# Fitting an antibody to a helical patch of anthranilate phosphoribosyltransferase

Let's begin with the surface our binder covers: a mostly helical patch where charged side chains sit among a few hydrophobic ones. It belongs to anthranilate phosphoribosyltransferase from an unclassified Shewanella, and our sequence may be just one domain of that protein.

Here is the target: MTELILDGMTINERLFTLGLMEKFDCAIREHDREVAVSLLVKAKLTEAQASETVAVIFQNSEKYGF

And here is the starting antibody Fv: VH: QVQLQQPGAELVKPGASVKLSCKASGYTFTDYGMHWVKQRPGRGLEWIGRIYPYEDLVKYNEKFKSKATLTVDKPSSTAYMQLSSLTSEDSAVYYCARYYDDGNPSLGYWGQGTTLTVSS VL: QAVVTQESALTTSPGETVTLTCRSSTGAVTTSNYANWVQEKPDHLFTGLIGGTSNRVPGVPARFSGSLIGDKAALTITGAQTEDEAIYFCALSSNSRFVFGGGTKLTVL

Structure prediction before any mutation:
């Protein structure tokens, strides 16, 4: 199995490259922290990084129209 | 207009399985998860589970994990819930519901419900 | 796990203000529970009213408002009308999961 090289990509670029963007967007709309975090971990964030990223997204959801 | 269409009734025998449908229209089906809710008289509402349009993104209430199986058919924009090993405890009205698009968990859109009767 | 508790029944009159409450067995209800209020009218007609504690679903009359009062979520109907006679369910959400209360039957006489 060929491992994709994600270094140097933004989170959105990683999710797009991995085909996870639609799943992540659904998880964010549903406020499903567990799934959103798990998808970011598949995109090679640590669990701590993923958790903080999701927390920031939810904190800003009204501000950015999520 | 967002609409969630469910058959009005299903009659089944104990021990059988049934597959309940929820046909969505008025939005892009893959953009939202579908939630399922059980209502029995005097028992209020119980959340059964939720499926994102992709089958590997399913969550269940632990009470229903061995009872319910959630699937979708993307081409027909239809969500399904299969209930197995039916007993009289499964007689209820079953709803599909979707979040309203306001950035919050808001069950804003509801189907009309399917009344399931499990009878010998 | 969490048990969500609502008044079983309340009675009000047209024009009065009435407040329904929603409490959790696990502690105070906060904005992180995204409290929902759903109305059930005869023939299983469900309508979402409030989500995210206080966000009114578009098309819902302005007399319906959601808030936190102390440790509880609350639905306030300011100037109740006869068509508001219904059963009102509270639901608390976490990680896309919901726990429903038992419902409050509101009678408007």
């Amino acid at each position: 199995m060929t491992e994709l090289i994600l270094d140097g990509m933004t989170i959105n670029e990683r999710l797009f490259t991995l085909g996870l963007m639609e799943k992540f967007d659904c998880a964010i709309r549903e406020h499903d922290r567990e799934v959103a975090v798990s998808l970011l971990v598949k995109a090679k964030l640590t669990e701590a990084q993923a958790s903080e990223t999701v927390a920031v997204i939810f904190q800003n959801s009204e501000k950015y129209g999520f | 207009q967002v609409q969630l269409q469910q058959p009005g009734a299903e009659l089944v025998k104990p021990g059988a399985s049934v597959k309940l449908s929820c046909k969505a229209s008025g939005y892009t089906f893959t953009d939202y998860g579908m939630h399922w809710v059980k209502q029995r008289p005097g028992r209020g509402l119980e959340w059964i589970g939720r499926i994102y349009p992709y089958e590997d993104l399913v969550k269940y209430n632990e009470k229903f994990k061995s009872k319910a199986t959630l699937t979708v058919d993307k081409p027909s924009s239809t969500a399904y819930m299969q209930l197995s090993s039916l007993t009289s405890e499964d007689s209820a009205v079953y709803y599909c519901a979707r979040y309203y698009d306001d950035g919050n968990p808001s069950l804003g859109y509801w189907g009309q419900g399917t009344t399931l009767t499990v009878s010998s | 796990q969490a048990v969500v508790t609502q008044e079983s029944a309340l009675t009000t009159s047209p024009g009065e203000t009435v407040t329904l409450t929603c409490r959790s067995s696990t502690g105070a209800v906060t904005t992180s529970n995204y409290a929902n209020w759903v109305q059930e009218k005869p023939d299983h007609l469900f309508t979402g009213l409030i989500g995210g504690t206080s966000n009114r679903v578009p098309g819902v009359p302005a007399r319906f408002s959601g808030s936190l009062i102390g440790d509880k979520a609350a639905l306030t109907i300011t100037g109740a009308q006869t068509e508001d006679e219904a059963i009102y369910f509270c639901a608390l959400s976490s990680n896309s999961r919901f726990v429903f209360g038992g419902g409050t039957k509101l009678t408007v006489l």

Binder residues carry HC or LC, for heavy or light chain, and all others are the target's. Numbering is sequential along each chain. Every structure and outcome you will meet is a computed prediction, untested by experiment. Each candidate is made from the best design so far, the baseline, and compared with it.

## 1. HC Pro105

In simulations of the complex, HC p.Pro105Gly is predicted to bind less favorably than the baseline. Glycine may loosen CDR-H3, but neither design settles into a reliable pose, so contacts cannot tell us.

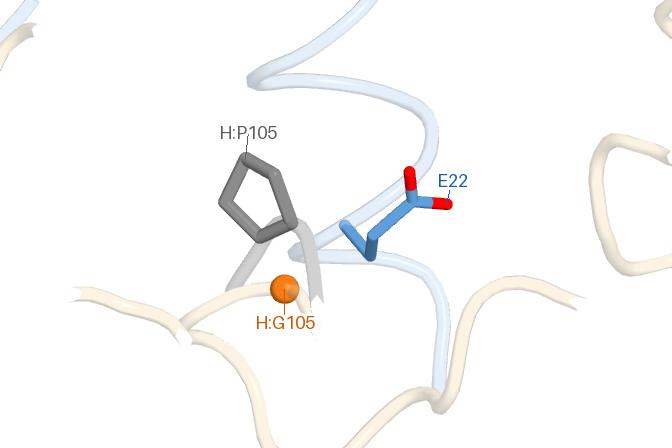
HC p.Pro105Gly near target Glu22, with the old binder overlaid on the new pose; the old side chain is gray, the new orange and the target's residues blue. Only one of the repeated predictions is pictured each time, with dashes for its possible hydrogen bonds; the discussion ignores those that don't recur across predictions.

## 2. HC Tyr32

The predicted effect of HC p.Tyr32Ser is reduced target engagement. CDR-H1 loses an aromatic ring, and with both poses uncertain, we cannot say what it touches.

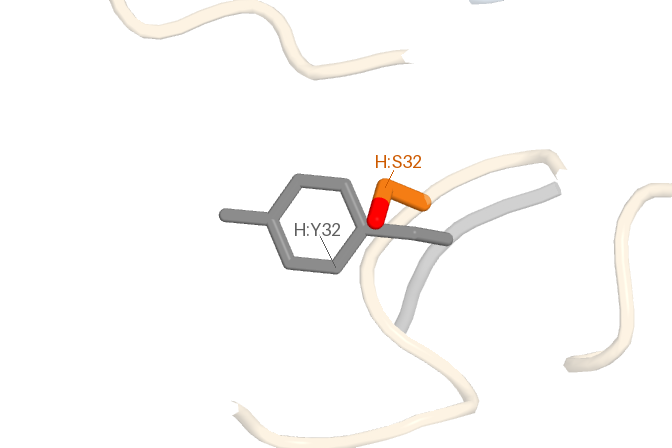
HC p.Tyr32Ser, old binder overlaid on the new pose, with no target residue near enough to draw.

## 3. HC Arg50 and Asn104

For HC p.Arg50Asn/p.Asn104Tyr, the predicted outcome is a loss of affinity. CDR-H2 gives up a positive charge and CDR-H3 gains a ring, but we have no dependable interface in which to judge either.

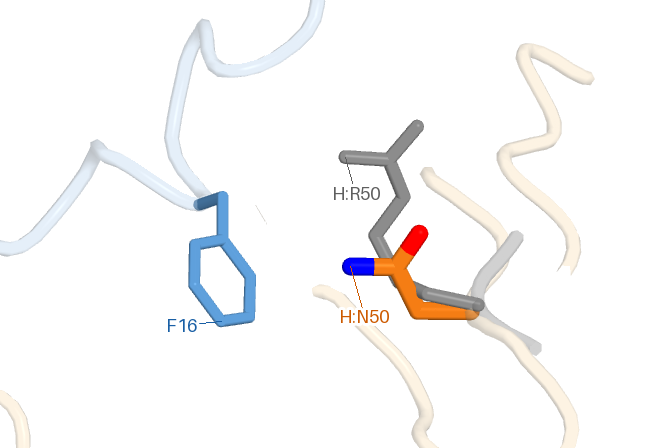
HC p.Arg50Asn near target Phe16, old binder overlaid on the new pose.

## 4. HC Tyr54 and Asp56

Now look at HC p.Tyr54Glu/p.Asp56Ser, which is predicted to reduce binding. In effect, CDR-H2 moves a negative charge and sheds a ring. The binder's placement remains unresolved, and so does the reason.

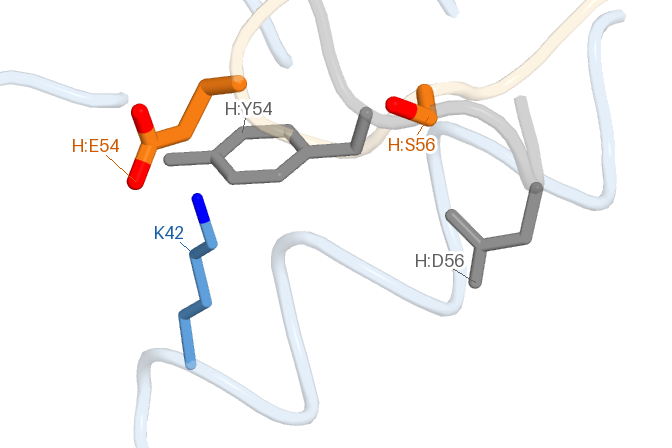
HC p.Tyr54Glu/p.Asp56Ser near target Lys42, old binder overlaid on the new pose.

## 5. HC Asp31, His35, Arg50 and Gly103

Within the binding loops, HC p.Asp31Ala/p.His35Asn/p.Arg50Tyr/p.Gly103Ser is computed to disfavor binding. All three HC loops change at once, with no trustworthy pose to help us separate their effects.

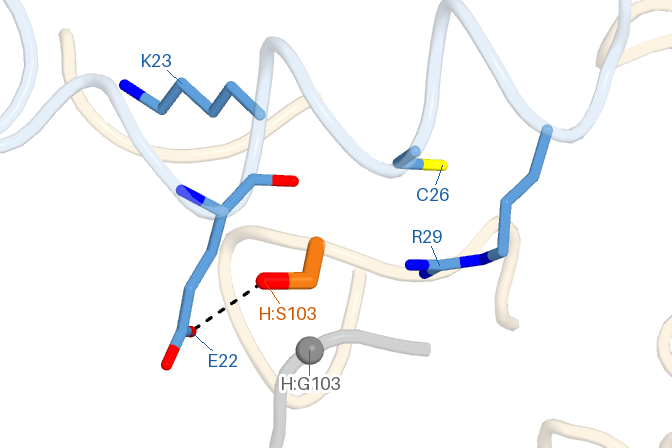
HC p.Gly103Ser with target Glu22, Lys23, Cys26 and Arg29, old binder overlaid on the new pose.

## 6. HC Gly33, Leu57 and Tyr99, with LC Asn95

The candidate HC p.Gly33Ser/p.Leu57Asp/p.Tyr99Arg with LC p.Asn95Ser has lower predicted affinity. Two largely hydrophobic side chains become charged, but the docking is again too uncertain to interpret. Our baseline is still the starting design.

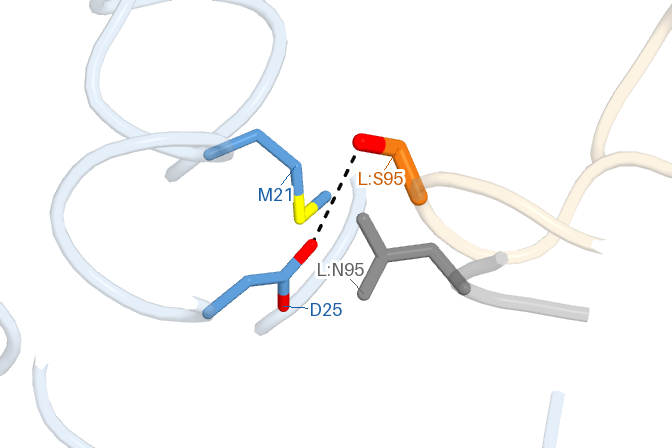
LC p.Asn95Ser near target Met21 and Asp25, old binder overlaid on the new pose.

## 7. HC Asp102 and Gly103

In simulations, HC p.Asp102Lys/p.Gly103Asn is predicted to bind more favorably than the baseline, and we now have a pose to read. In CDR-H3, HC Asn103 hydrogen-bonds to the backbone of Gly65 and rests against Gly65 and Phe66. HC Lys102 lies against Arg29, although both are positive.

The new amide plausibly supplies an anchor that glycine cannot, but the mutations arrive together, so neither gets sole credit. We carry both forward.

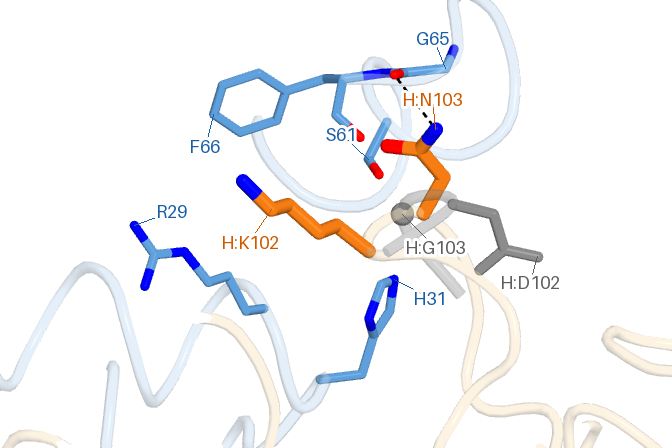
HC p.Asp102Lys/p.Gly103Asn with target Arg29, His31, Ser61, Gly65 and Phe66.

## 8. HC Tyr54, Glu55, Leu57 and Tyr100

The modelled effect of HC p.Tyr54Phe/p.Glu55Arg/p.Leu57Ile/p.Tyr100Thr is improved engagement. In CDR-H2, HC Glu55 has no steady partner, whereas arginine there packs against Glu22 and forms a salt bridge with it. HC Phe54 keeps the ring contact with Glu22, and HC Ile57 touches Cys26 as well as leucine's partner, Lys23. HC position 100 makes no lasting contact either way.

Elsewhere, HC Arg50 gains a salt bridge to Glu30, while HC Tyr52 gains a hydrogen bond to Asp25 and shifts its packing from Glu30 to Arg29. HC Asn103 stops leaning on Gly65. Better charge matching is a reasonable explanation, though no mutation is isolated. All four join the baseline.

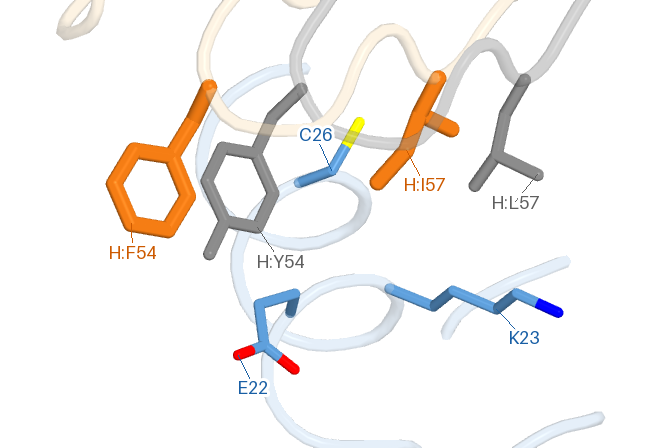
HC p.Tyr54Phe/p.Leu57Ile with target Glu22, Lys23 and Cys26.

## 9. HC Tyr52 and Asp101

For HC p.Tyr52Asn/p.Asp101Leu, the prediction is a large loss of affinity, with no reliable pose. In the baseline, HC Tyr52 hydrogen-bonds to Asp25 and Arg29 and lies against Cys26 and Arg29, while HC Asp101 has no steady contact. Asparagine is probably too short to do the tyrosine's job, though the leucine may also contribute.

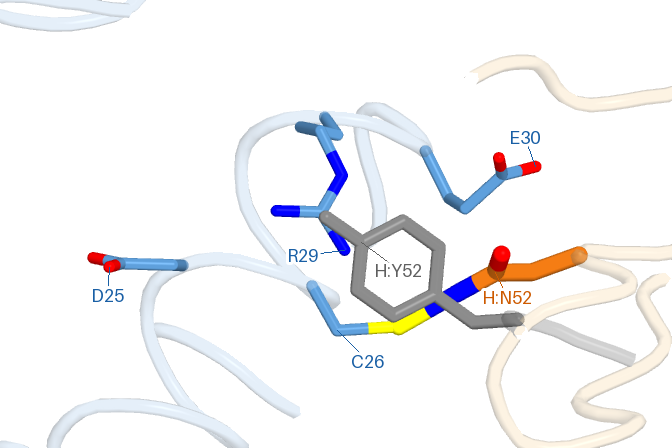
HC p.Tyr52Asn with target Asp25, Cys26, Arg29 and Glu30.

## 10. HC Lys59 and Asn103

Now consider HC p.Lys59His/p.Asn103Trp, which is predicted to reduce binding sharply. HC Lys59 forms salt bridges with Asp32 and Glu34. In this baseline, HC Asn103 nestles against Ile28, Phe58 and Ser61, hydrogen-bonds to His31 and Ser61, and pairs backbone to backbone with Arg29.

The candidate has no convincing pose. A shorter, mostly neutral histidine would struggle to keep those bridges, and tryptophan may be too bulky for the asparagine's niche.

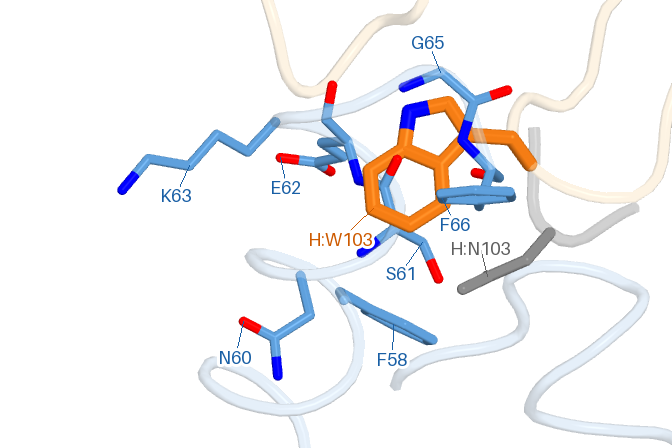
HC p.Asn103Trp overlaid on the earlier pose, with target residues including Phe58, Ser61 and Phe66.

## 11. HC His35, Ile57 and Lys102, with LC Tyr34

Spread across four loops, HC p.His35Tyr/p.Ile57Phe/p.Lys102Ile with LC p.Tyr34Thr is computed to disfavor binding strongly. Beforehand, HC His35 hydrogen-bonds to Glu30, HC Ile57 sits against Lys23 and Cys26, and LC Tyr34 both touches and hydrogen-bonds to His31. Afterward, the binder cannot be placed with confidence.

The larger rings may crowd the interface, and threonine may fall short of His31. Any relief from removing the HC Lys102 charge beside Arg29 fails to compensate.

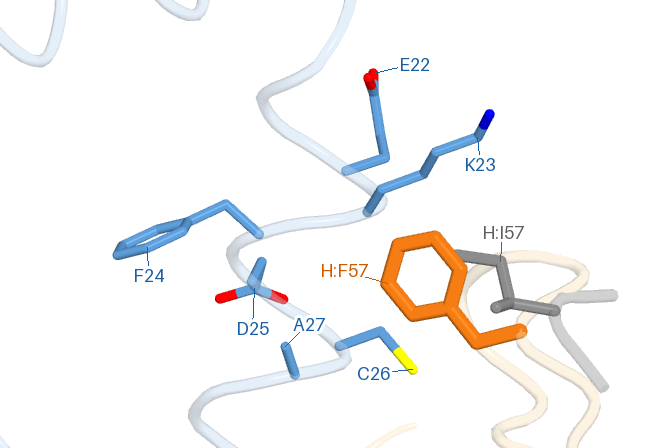
HC p.Ile57Phe overlaid on the earlier pose, with target Glu22 through Ala27.

## 12. HC Asn103

The candidate HC p.Asn103Glu has lower predicted affinity than the baseline. Of the asparagine's network, only the hydrogen bond from its backbone to His31 survives, and LC Tyr34 loses its own bond to His31.

Here we can attribute the result to one mutation. The niche by Ile28, Phe58 and Ser61 seems to suit a compact, neutral amide; glutamate is longer and charged, and its carboxylate cannot donate hydrogen bonds.

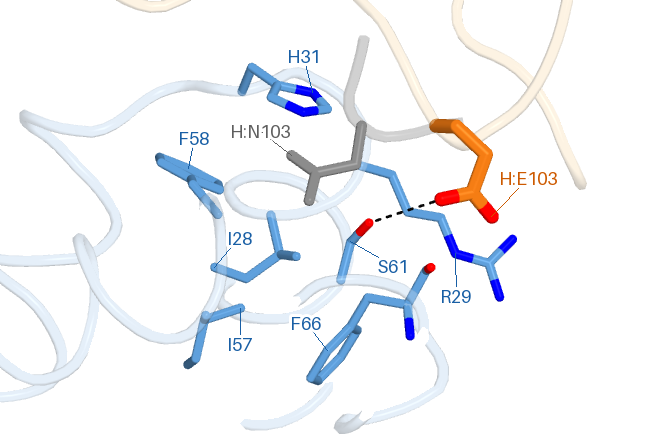
HC p.Asn103Glu with target Ile28, Arg29, His31, Ile57, Phe58, Ser61 and Phe66.

## 13. HC Tyr32, Tyr52 and Lys59, with LC Tyr34

In simulations, HC p.Tyr32Lys/p.Tyr52Arg/p.Lys59Arg with LC p.Tyr34Leu is predicted to bind far less favorably, and the pose becomes uncertain. HC Tyr32 only grazes Glu30, and HC position 59 keeps the charge that pairs with Asp32 and Glu34.

The other two are likelier suspects, though neither is tested alone. Arginine at HC position 52 would put a positive charge against Arg29, and leucine lacks the hydroxyl that LC Tyr34 can offer His31.

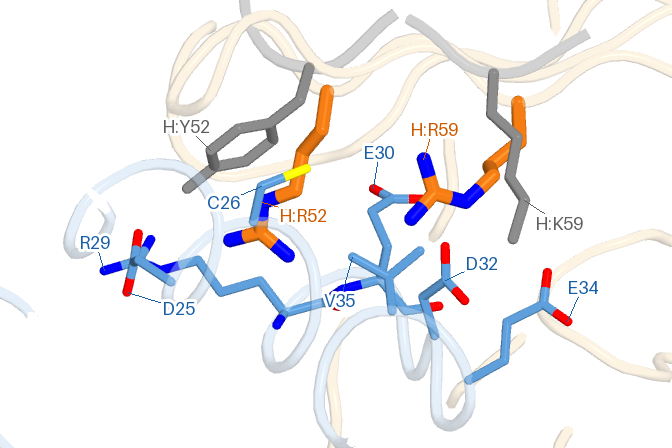
HC p.Tyr52Arg/p.Lys59Arg overlaid on the earlier pose, with target residues including Asp25, Arg29, Asp32 and Glu34.

## 14. HC Arg55 and Tyr99

The predicted effect of HC p.Arg55Asp/p.Tyr99Arg is greatly reduced engagement, leaving no dependable pose. HC Arg55 pairs with Glu22, which aspartate would probably repel. HC Tyr99 rests on Glu30 and hydrogen-bonds to its backbone, a fit that arginine may miss despite its complementary charge. Either mutation, or both, could be responsible.

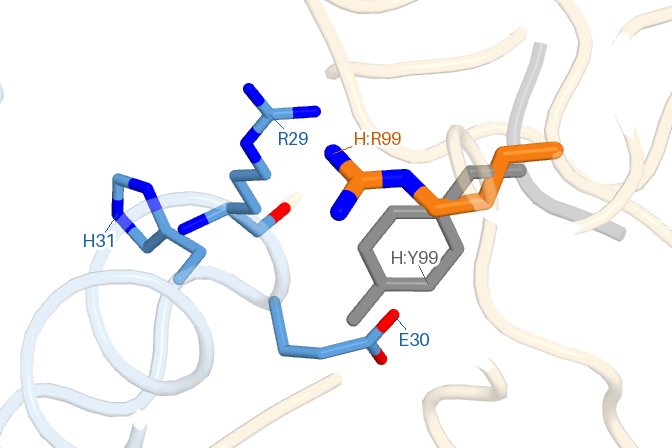
HC p.Tyr99Arg overlaid on the earlier pose, with target Arg29, Glu30 and His31.

## 15. HC Asp101

For HC p.Asp101Lys, the predicted outcome is a gain of affinity. Neither side chain at this CDR-H3 position holds a steady contact, and HC Asn103 loses its packing against Ile28, so contacts do not explain it. Longer-range attraction to the patch's acidic residues is one possibility. This becomes our baseline.

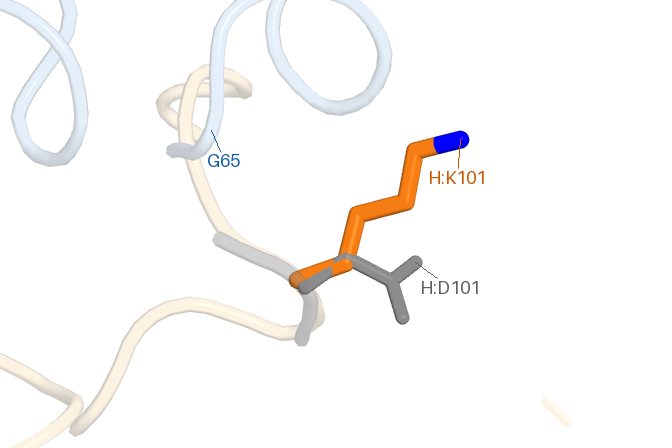
HC p.Asp101Lys with target Gly65.

## 16. HC Arg50

Now take HC p.Arg50His, which is predicted to reduce binding. Histidine still touches Glu30, but arginine's salt bridges to Glu30 and Asp32 disappear. LC Ser96 switches its hydrogen bond from Glu30 to Asp32, the HC Asp31 backbone bonds to Arg29, and HC Ile57 reaches Glu22. Those adjustments apparently cannot replace the charge pairing, so we keep arginine.

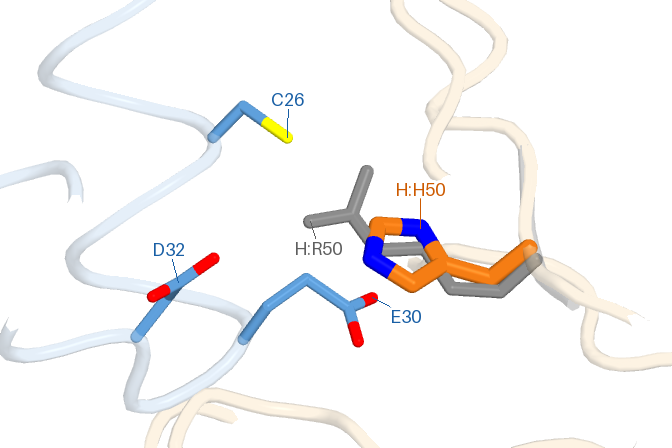
HC p.Arg50His with target Cys26, Glu30 and Asp32.

## What this target wants

Our best design overall is candidate 15: VH: QVQLQQPGAELVKPGASVKLSCKASGYTFTDYGMHWVKQRPGRGLEWIGRIYPFRDIVKYNEKFKSKATLTVDKPSSTAYMQLSSLTSEDSAVYYCARYTKKNNPSLGYWGQGTTLTVSS VL: QAVVTQESALTTSPGETVTLTCRSSTGAVTTSNYANWVQEKPDHLFTGLIGGTSNRVPGVPARFSGSLIGDKAALTITGAQTEDEAIYFCALSSNSRFVFGGGTKLTVL

It carries HC p.Tyr54Phe/p.Glu55Arg/p.Leu57Ile/p.Tyr100Thr/p.Asp101Lys/p.Asp102Lys/p.Gly103Asn, with the LC unchanged. It is predicted to bind far better than the start, and confidence in its interface is moderate.

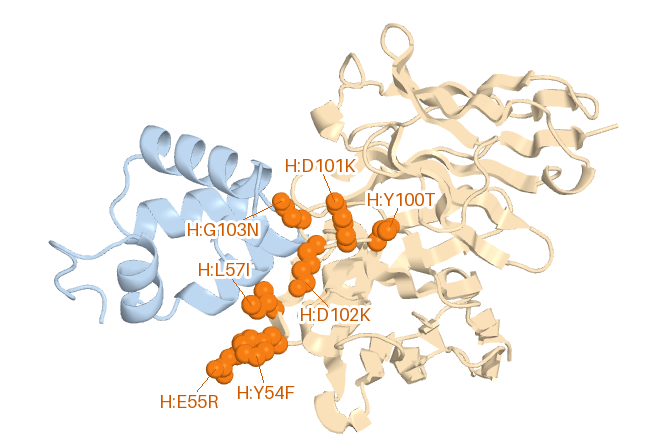
The whole final complex, target pale blue and binder pale orange, with mutated side chains as orange spheres.

So what should you take away? The predictions favor long, positive side chains facing the target's acids: HC Arg50 at Glu30 and Asp32, HC Arg55 at Glu22, and HC Lys59 at Asp32 and Glu34. They also prefer lysine to aspartate at HC position 101. Glu30 is a hub, taking hydrogen bonds from HC His35, HC Tyr99, LC Ser96 and the HC Gly33 backbone.

Around those charges, they favor tyrosines that both pack and hydrogen-bond, at HC positions 52 and 99 and LC position 34. Hydrophobic HC Phe54 and Ile57 cover Glu22, Lys23 and Cys26, while a small amide at HC position 103 fits among His31, Phe58 and Ser61.

The clearest things to avoid, because single mutations show them, are histidine at HC position 50 and glutamate at HC position 103. More tentatively, since the mutations come in groups, the predictions discourage replacing the contacting tyrosines, putting bulkier rings into fitted sites, or facing Glu22 with another acid.